Engineer: The target is pyridoxamine 5'-phosphate oxidase from Chloroflexota, possibly just one domain of it.

Target sequence: MNAIAEARSLKLTTTGRRSGKPHTVTLWFVPHQGRIYVSTNDFQRRDWCRNILACPEVRVVVGGVEMDGTARPVDNPAQRDEIKRLRYERYRGGFMGMAKLFIEISPQDA

Starting nanobody: QVQLQESGGGLVQAGGSLRLSCAASGNSISYDNMGWYRQAPGKEREFVAAIGYDGSTIYADSVKGRFTISRDNAKNTVYLQMNSLKPEDTAVYYCASEEGPYWGQGTQVTVSS

Computed backbone of the complex, before any changes:
Amino acid sequence: MNAIAEARSLKLTTTGRRSGKPHTVTLWFVPHQGRIYVSTNDFQRRDWCRNILACPEVRVVVGGVEMDGTARPVDNPAQRDEIKRLRYERYRGGFMGMAKLFIEISPQDA
Amino acid sequence: QVQLQESGGGLVQAGGSLRLSCAASGNSISYDNMGWYRQAPGKEREFVAAIGYDGSTIYADSVKGRFTISRDNAKNTVYLQMNSLKPEDTAVYYCASEEGPYWGQGTQVTVSS
């Protein structure tokens, strides 16, 4: 999707693991092969990451498009390397190439 | 969400030095990859330097050997030591988080010849 590819960031809404209330953050992202990848090195301390581990169903707003999806950590090292390279290219280098850990968001059909 | 505040900019003669600070609030930055970007009038924002949570560093070719990025996690702060400044370094300098687009307001650095 051109609108998604042209967007620079997305809004990710997770379900609070204790409260059940929505928790929204704005993140950099990489669209790739119909899926969306976001990053953090702080899986254990970020609320949005802990929320995903408890409830992987998420909502994404990106490029004016709203979608539901399922989020999970990327465990495959070769896939991590590929997404890291794409992130570096998308954001024109800099610290974007330092990211090591990724969450994959697989959109559901609307 | 993290809030970032840059400071330490100013007017300096070529060859001089400045130290920029990026104070973070709202969240700890101890586990974040952090960086500095700059934007001169009429130009795109460009990468300057980054420091990983593991202490690794990356520099743009144009600043290598002159700029040093560091962090003080106890103060939740990132620094950019700028030495041997050139007029081409004139820009607004922004602190940034690798996780998301939480830019600070920027600090102006002006290097006179």

Analyst: Every structure and outcome here is a computed prediction, with no affinity measurements behind it.

Engineer: Numbering sequentially along each chain, the first trial changes the binder's asparagine 27 to threonine and tyrosine 31 to proline, both in CDR1. Asn27 grazes target Arg46, and Tyr31 rests against target Asp42 and Arg45. What happens?

Analyst: The pair is predicted to stabilize the complex and enters the parent sequence, our running best. Thr27 hydrogen-bonds to Arg46, while Pro31 lies against both arginines and makes a backbone hydrogen bond to target Asn41. These gains plausibly outweigh losing the salt bridge from binder Asp32 to Arg46.

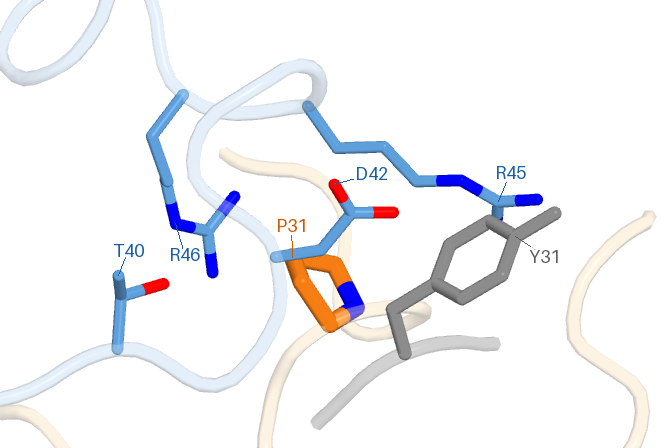
Tyrosine 31 to proline, with the old side chain gray, the new one orange, and target Thr40, Asp42, Arg45 and Arg46 blue. Only one of the repeated predictions is pictured each time, with dashes for its possible hydrogen bonds; some don't hold up in repeat predictions, and the text doesn't count them.

Engineer: What about serine 30 to aspartate with tyrosine 53 to arginine? Ser30 hydrogen-bonds to target Arg45, and Tyr53, in CDR2, contacts target Asn41 and Lys100.

Analyst: That is a poorer predicted binder, so the parent stays. Asp30 forms a salt bridge with Arg45, but Arg53 brings a positive charge close to that same residue, and binder Pro31 loses its bond to Asn41. Repulsion may cancel the gain.

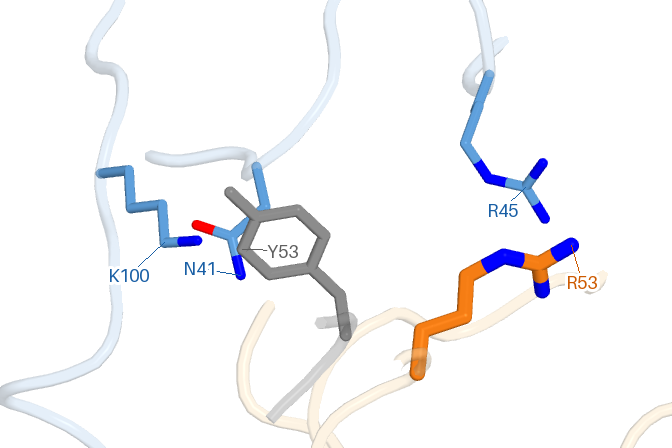
Tyrosine 53 to arginine, with target Asn41, Arg45 and Lys100.

Engineer: Next come isoleucine 51 to arginine, glycine 52 to tyrosine and glycine 100 to asparagine. The first two brush target Met98, while Gly100, in CDR3, bonds through its backbone to target Trp28.

Analyst: They are predicted to destabilize the complex greatly and are dropped. Arg51 finds no steady partner, and Asn100 bonds to target Thr26 instead of Trp28. Tyr52 reaches target Phe95 and Met98, but binder Asn33 loses Met98, perhaps crowded out by the ring.

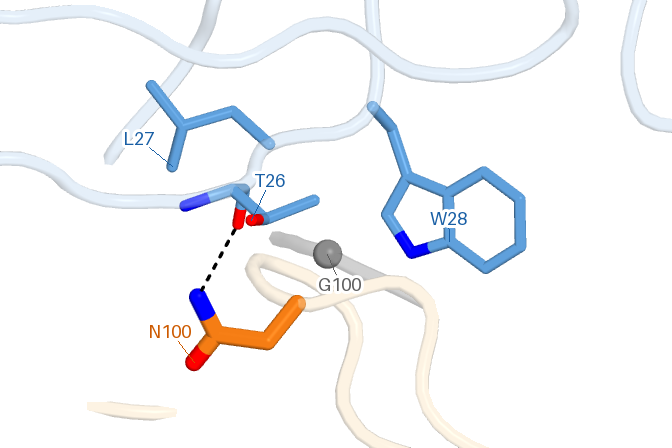
Glycine 100 to asparagine, with target Thr26, Leu27 and Trp28.

Engineer: And proline 31 to tyrosine with proline 101 to glutamate? Pro31 contacts target Asn41, Arg45 and Arg46; Pro101 lies against target Ser9, Thr26, Leu27 and Trp28.

Analyst: This is a better predicted binder and becomes the parent. Tyr31 keeps proline's contacts, and binder Asp32 regains its salt bridge. Glu101 forms a salt bridge with target Arg8, hydrogen-bonds to Ser9 and pairs backbone to backbone with Thr26. Proline has no amide hydrogen to donate, so replacing it may allow that pairing with the target's strand.

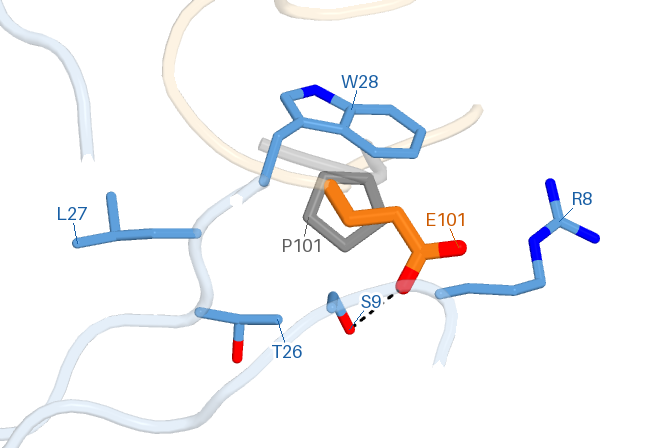
Proline 101 to glutamate, with target Arg8, Ser9, Thr26, Leu27 and Trp28.

Engineer: Suppose we change tyrosine 31 to aspartate and glutamate 101 to proline, the residues holding those two sets of contacts?

Analyst: The combination is predicted to be very harmful and is discarded. No reliable binding arrangement emerges. The design differs from the first trial's only at position 31, which suggests aspartate suits that spot poorly despite the nearby target arginines.

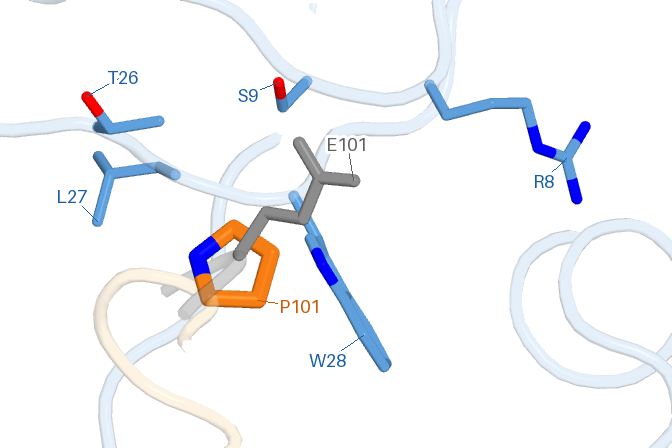
Glutamate 101 to proline, with target Arg8, Ser9, Thr26, Leu27 and Trp28.

Engineer: How about tyrosine 31 to phenylalanine and tyrosine 102 to phenylalanine? Tyr31 contacts target Asn41 and both arginines; Tyr102 rests on target Thr26 and hydrogen-bonds to its backbone.

Analyst: Removing both hydroxyls gives a far poorer predicted binder, so both tyrosines stay. Phe31 loses Arg46, Phe102 touches Thr26 without bonding, and binder Glu101 loses its backbone pairing. A looser hold on the target strand is one possible cause.

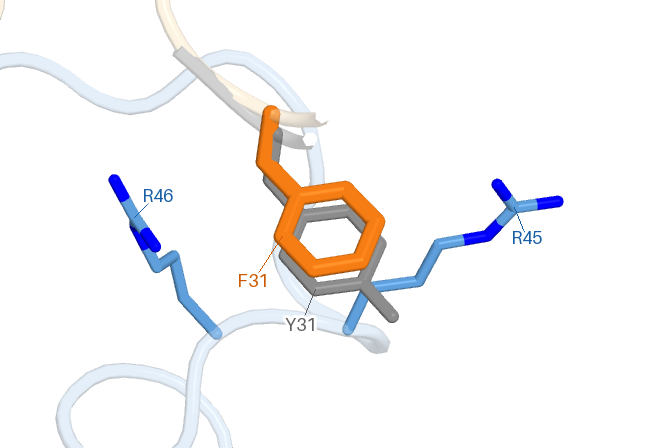
Tyrosine 31 to phenylalanine, with target Arg45 and Arg46.

Engineer: Now take methionine 34 to phenylalanine, glutamate 99 to glutamine and glycine 100 to arginine. Met34 grazes target Phe95, and Gly100 bonds to target Trp28. Glu99 contacts target Thr40 and Trp48 and forms a salt bridge with Arg46.

Analyst: These are predicted to destabilize the complex severely, and none is kept. The model cannot place the binder confidently. Swapping a negative charge for a neighboring positive one near Arg46 could contribute.

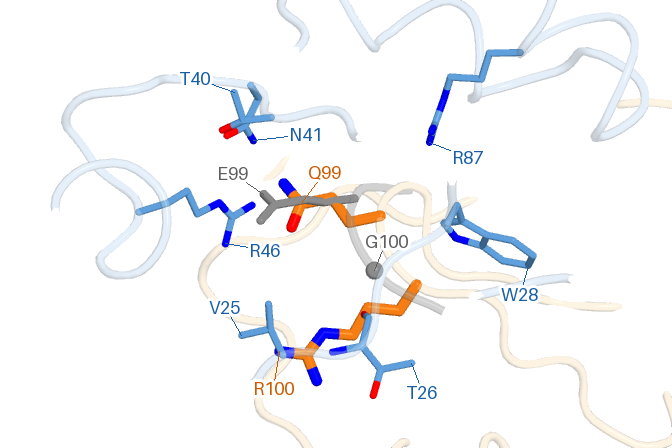
Glutamate 99 to glutamine and glycine 100 to arginine, with target Thr26, Trp28, Thr40, Arg46 and Arg87.

Engineer: What of tyrosine 31 to proline, isoleucine 51 to valine and glutamate 101 to alanine? Tyr31 contacts target Asn41, Arg45 and Arg46, and Ile51 skims Met98. Glu101 engages target Arg8, Ser9, Thr26 and Trp28.

Analyst: Together they are predicted to be helpful, and all three join the parent. Pro31 and Val51 match their predecessors' contacts. Ala101 gives up Arg8 and Ser9 but keeps the backbone pairing and nestles against target Thr26, Leu27 and Trp28. The Arg8 salt bridge therefore seems dispensable, though no single edit can take the credit.

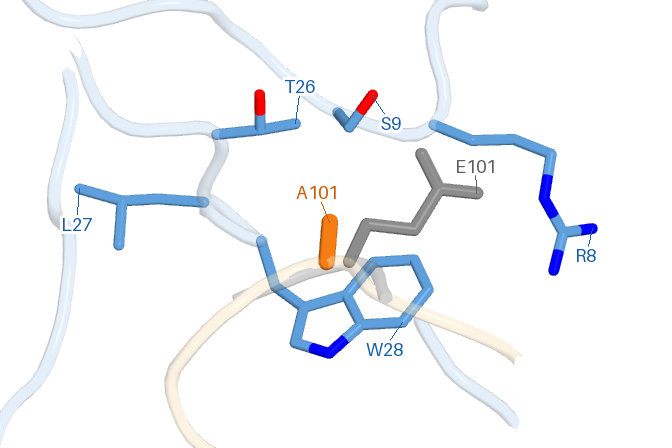
Glutamate 101 to alanine, with target Arg8, Ser9, Thr26, Leu27 and Trp28.

Engineer: Consider asparagine 33 to phenylalanine with glutamate 98 to tyrosine. Asn33 bonds to target Asn41 and touches Met98. Glu98 makes backbone bonds to target Trp28 and Arg87, forms a salt bridge with Arg87, and contacts Phe95, Met96 and Ala99.

Analyst: The result is a much poorer predicted binder, and the parent stands. Its placement is uncertain. Two large rings may be unable to replace those polar contacts.

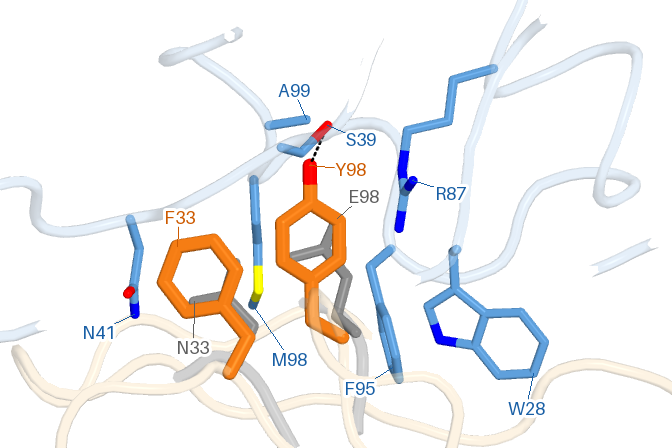
Glutamate 98 to tyrosine and asparagine 33 to phenylalanine, with target Trp28, Asn41, Arg87, Phe95 and Met98.

Engineer: And isoleucine 58 to valine with glutamate 99 to valine? Ile58 leans on target Met98, while Glu99 now hydrogen-bonds to target Thr40 and pairs with Arg46.

Analyst: They are predicted to be strongly harmful and are left out. Val58 hardly reaches Met98. Val99 touches target Ser39 and Thr40, but a hydrocarbon side chain supplies neither the hydrogen bond nor the salt bridge, which probably matters.

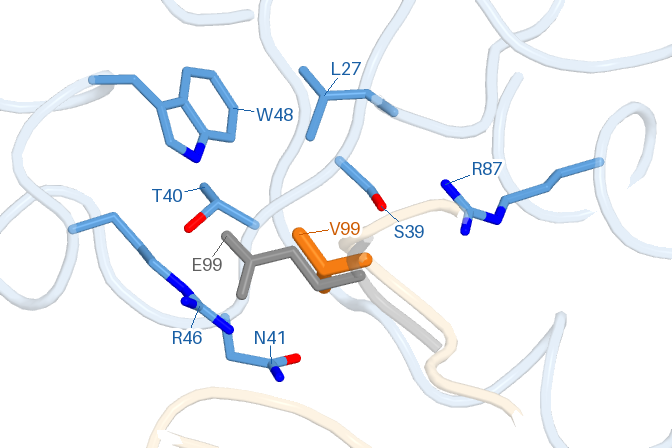
Glutamate 99 to valine, with target Ser39, Thr40 and Arg46.

Engineer: Next is serine 30 to threonine with alanine 101 to glycine. Ser30 only brushes target Arg45; Ala101 pairs with target Thr26 and touches Leu27 and Trp28.

Analyst: This is predicted to destabilize the complex sharply, so the parent is unchanged. Thr30 remains marginal, while Gly101 loses the pairing and retains only faint contact with Trp28. Without the methyl group, the loop may pack less well and move more.

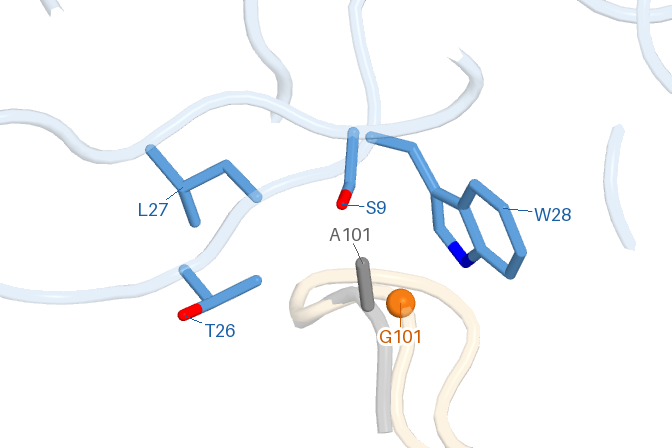
Alanine 101 to glycine, with target Ser9, Thr26, Leu27 and Trp28.

Engineer: What about threonine 27 to alanine, glutamate 98 to isoleucine and tyrosine 102 to threonine? The old residues bond to target Arg46, Arg87 and Thr26 respectively, among other contacts.

Analyst: That makes a far poorer predicted binder, which is set aside. Ala27 has no lasting contact, and Thr102 merely skims target Trp28. Ile98 sits against target Phe95, Met96, Met98 and Ala99 but has no salt bridge. Its packing apparently cannot repay the combined polar losses.

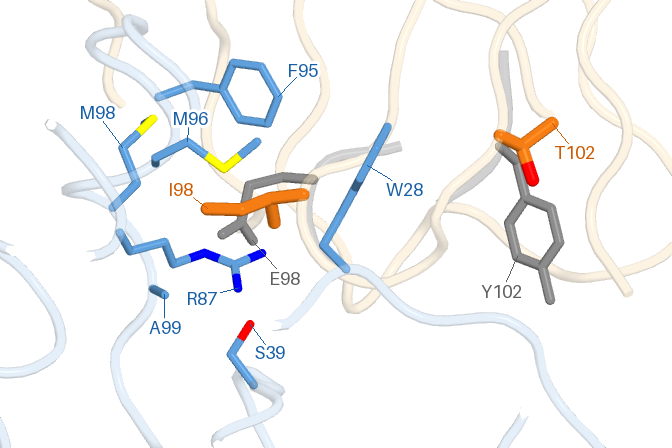
Glutamate 98 to isoleucine and tyrosine 102 to threonine, with target Trp28, Arg87, Phe95, Met96, Met98 and Ala99.

Engineer: Then asparagine 33 to aspartate, glutamate 99 to aspartate and alanine 101 to proline? Asn33 bonds to target Asn41, Glu99 to Thr40 and Arg46, and Ala101 to Thr26.

Analyst: The set is predicted to be very harmful and is rejected. With no dependable structure for the complex, contacts cannot show which edit is responsible.

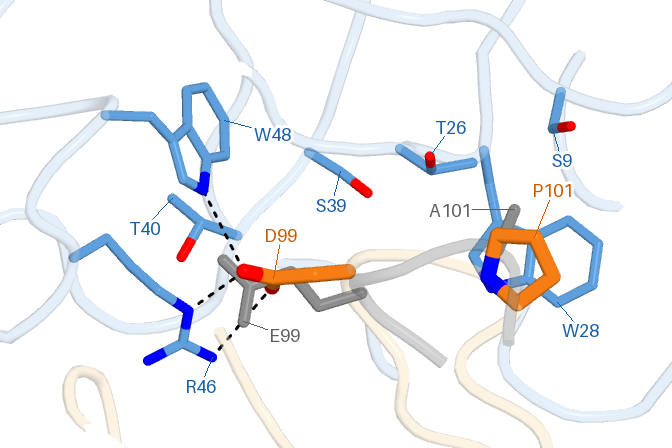
Glutamate 99 to aspartate and alanine 101 to proline, with target Thr26, Trp28, Thr40 and Arg46.

Engineer: How do proline 31 to tyrosine and alanine 101 to proline fare? Pro31 contacts target Asn41 and both arginines, and Ala101 lies along target Thr26 to Trp28.

Analyst: They are predicted to destabilize the complex greatly and are not retained. Tyr31 preserves the contacts, and Pro101 still packs but loses the backbone pairing with Thr26. Binder Asp32 also loses Arg46, and framework Tyr37 and Phe47 lose contacts with target Phe95. This fits the idea that position 101 benefits from an amide hydrogen.

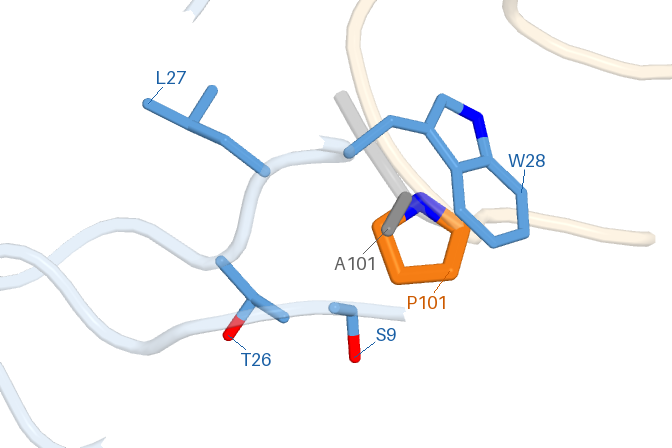
Alanine 101 to proline, with target Ser9, Thr26, Leu27 and Trp28.

Engineer: Now asparagine 33 to isoleucine, glutamate 98 to isoleucine and tyrosine 102 to asparagine. Their current partners include target Asn41, Arg87 and Thr26 respectively.

Analyst: A much poorer predicted binder results, leaving the parent in place. It has no convincing fit to the target, possibly because three polar anchors change at once.

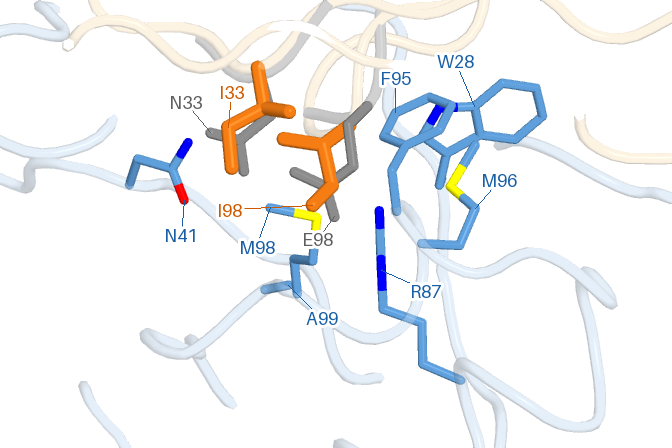
Glutamate 98 to isoleucine and asparagine 33 to isoleucine, with target Trp28, Asn41, Arg87, Phe95 and Met98.

Engineer: And methionine 34 to isoleucine with tyrosine 102 to glutamine? Met34 grazes target Phe95; Tyr102 both rests on and bonds to target Thr26.

Analyst: The pair is predicted to be highly harmful and is dropped. Ile34 is just as peripheral, while Gln102 only brushes Thr26 and Trp28. Binder Gln1 picks up a bond to Thr26, but that seemingly cannot replace tyrosine's packing and bonding together.

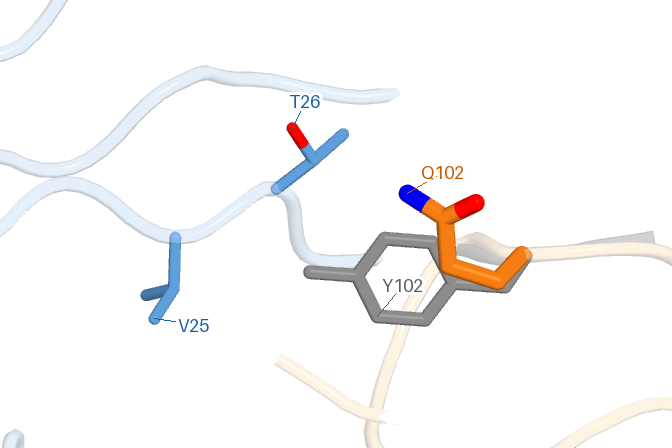
Tyrosine 102 to glutamine, with target Val25 and Thr26.

Engineer: What about proline 31 to tyrosine with glutamate 99 to aspartate? Both old residues touch target Arg46; Pro31 also bonds to Asn41, and Glu99 to Thr40.

Analyst: These are predicted to destabilize the complex severely and are not adopted. The binder's position is unresolved. Other Tyr31 designs do settle on the target, so suspicion falls on Asp99, which keeps the charge but has a shorter reach.

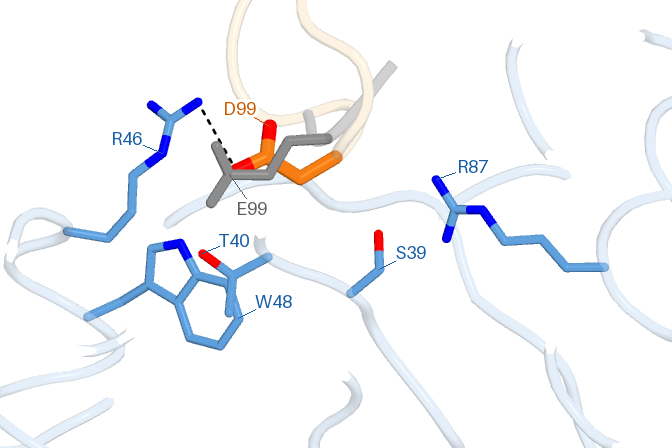
Glutamate 99 to aspartate, with target Ser39, Thr40, Arg46, Trp48 and Arg87.

Engineer: Take alanine 96 to valine, glutamate 99 to valine and glycine 100 to serine. Ala96 touches target Phe95, Glu99 holds Thr40 and Arg46, and Gly100 bonds to Trp28.

Analyst: This is a far poorer predicted binder, so the parent remains. Val96 loses Phe95, Val99 only rests on Thr40, and binder Tyr102 loses its bond to target Thr26. Ser100 keeps the Trp28 bond and adds one to Arg46, evidently too little to compensate.

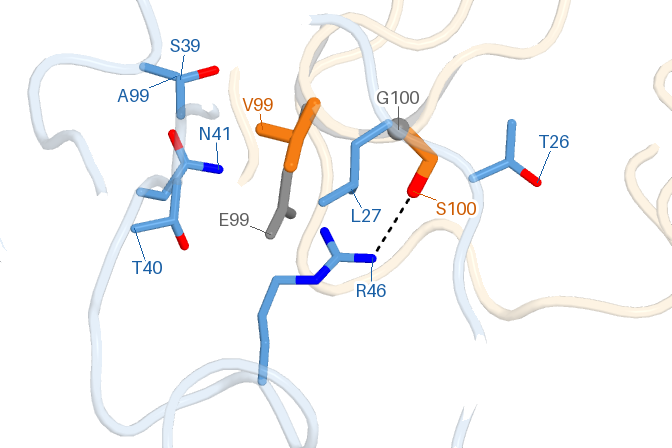
Glutamate 99 to valine and glycine 100 to serine, with target Thr26, Thr40, Asn41 and Arg46.

Engineer: And asparagine 33 to isoleucine with glutamate 99 to aspartate? Asn33 contacts target Asn41 and Met98, and Glu99 contacts Thr40 and Arg46.

Analyst: They are predicted to be very harmful and are discarded. No trustworthy arrangement appears, as in every trial that replaces Asn33 or introduces Asp99, so either edit could be responsible.

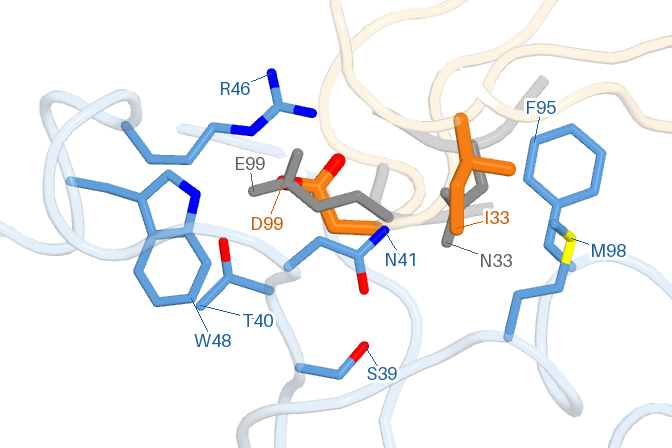
Glutamate 99 to aspartate and asparagine 33 to isoleucine, with target Thr40, Asn41, Arg46 and Met98.

Engineer: Which design is best overall?

Analyst: The eighth trial's design is a far better predicted binder than the start, with a confidently modelled interface. It carries asparagine 27 to threonine, tyrosine 31 to proline, isoleucine 51 to valine and proline 101 to alanine.

Final sequence: QVQLQESGGGLVQAGGSLRLSCAASGTSISPDNMGWYRQAPGKEREFVAAVGYDGSTIYADSVKGRFTISRDNAKNTVYLQMNSLKPEDTAVYYCASEEGAYWGQGTQVTVSS

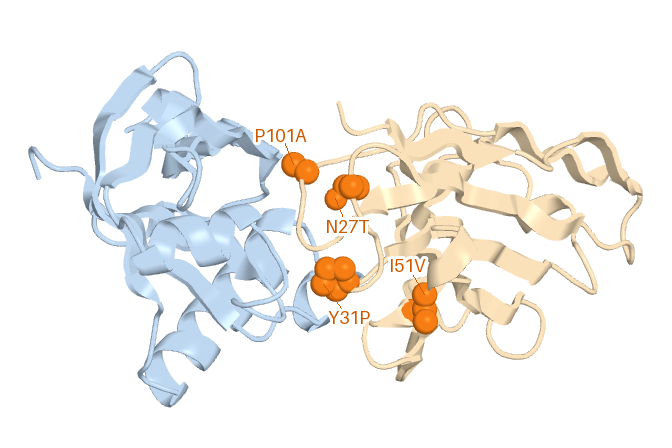
The whole final complex, with the target pale blue, the binder pale orange and side chains that differ from the start as orange spheres.

Engineer: What does this target want from a binder?

Analyst: The predictions favor a CDR3 lying along the target strand from Thr26 to Trp28, with glycine at binder position 100, a small side chain and free backbone amide at 101, and tyrosine at 102. They favor glutamates at 98 and 99, reaching target Arg87 and Arg46. In CDR1, Thr27, Pro31 and Asp32 gather around target Arg46, while polar Asn33 bonds to target Asn41. Binder Tyr37, Phe47, Ala50, Ile58 and Ala96 supply hydrophobic packing around target Phe95 and Met98.

Since edits come in groups, individual preferences remain inferences. The predictions argue against shortening or neutralizing Glu99, replacing Asn33, Glu98 or Tyr102, putting aspartate at 31 or proline or glycine at 101, and bringing positive charge near the target's arginines.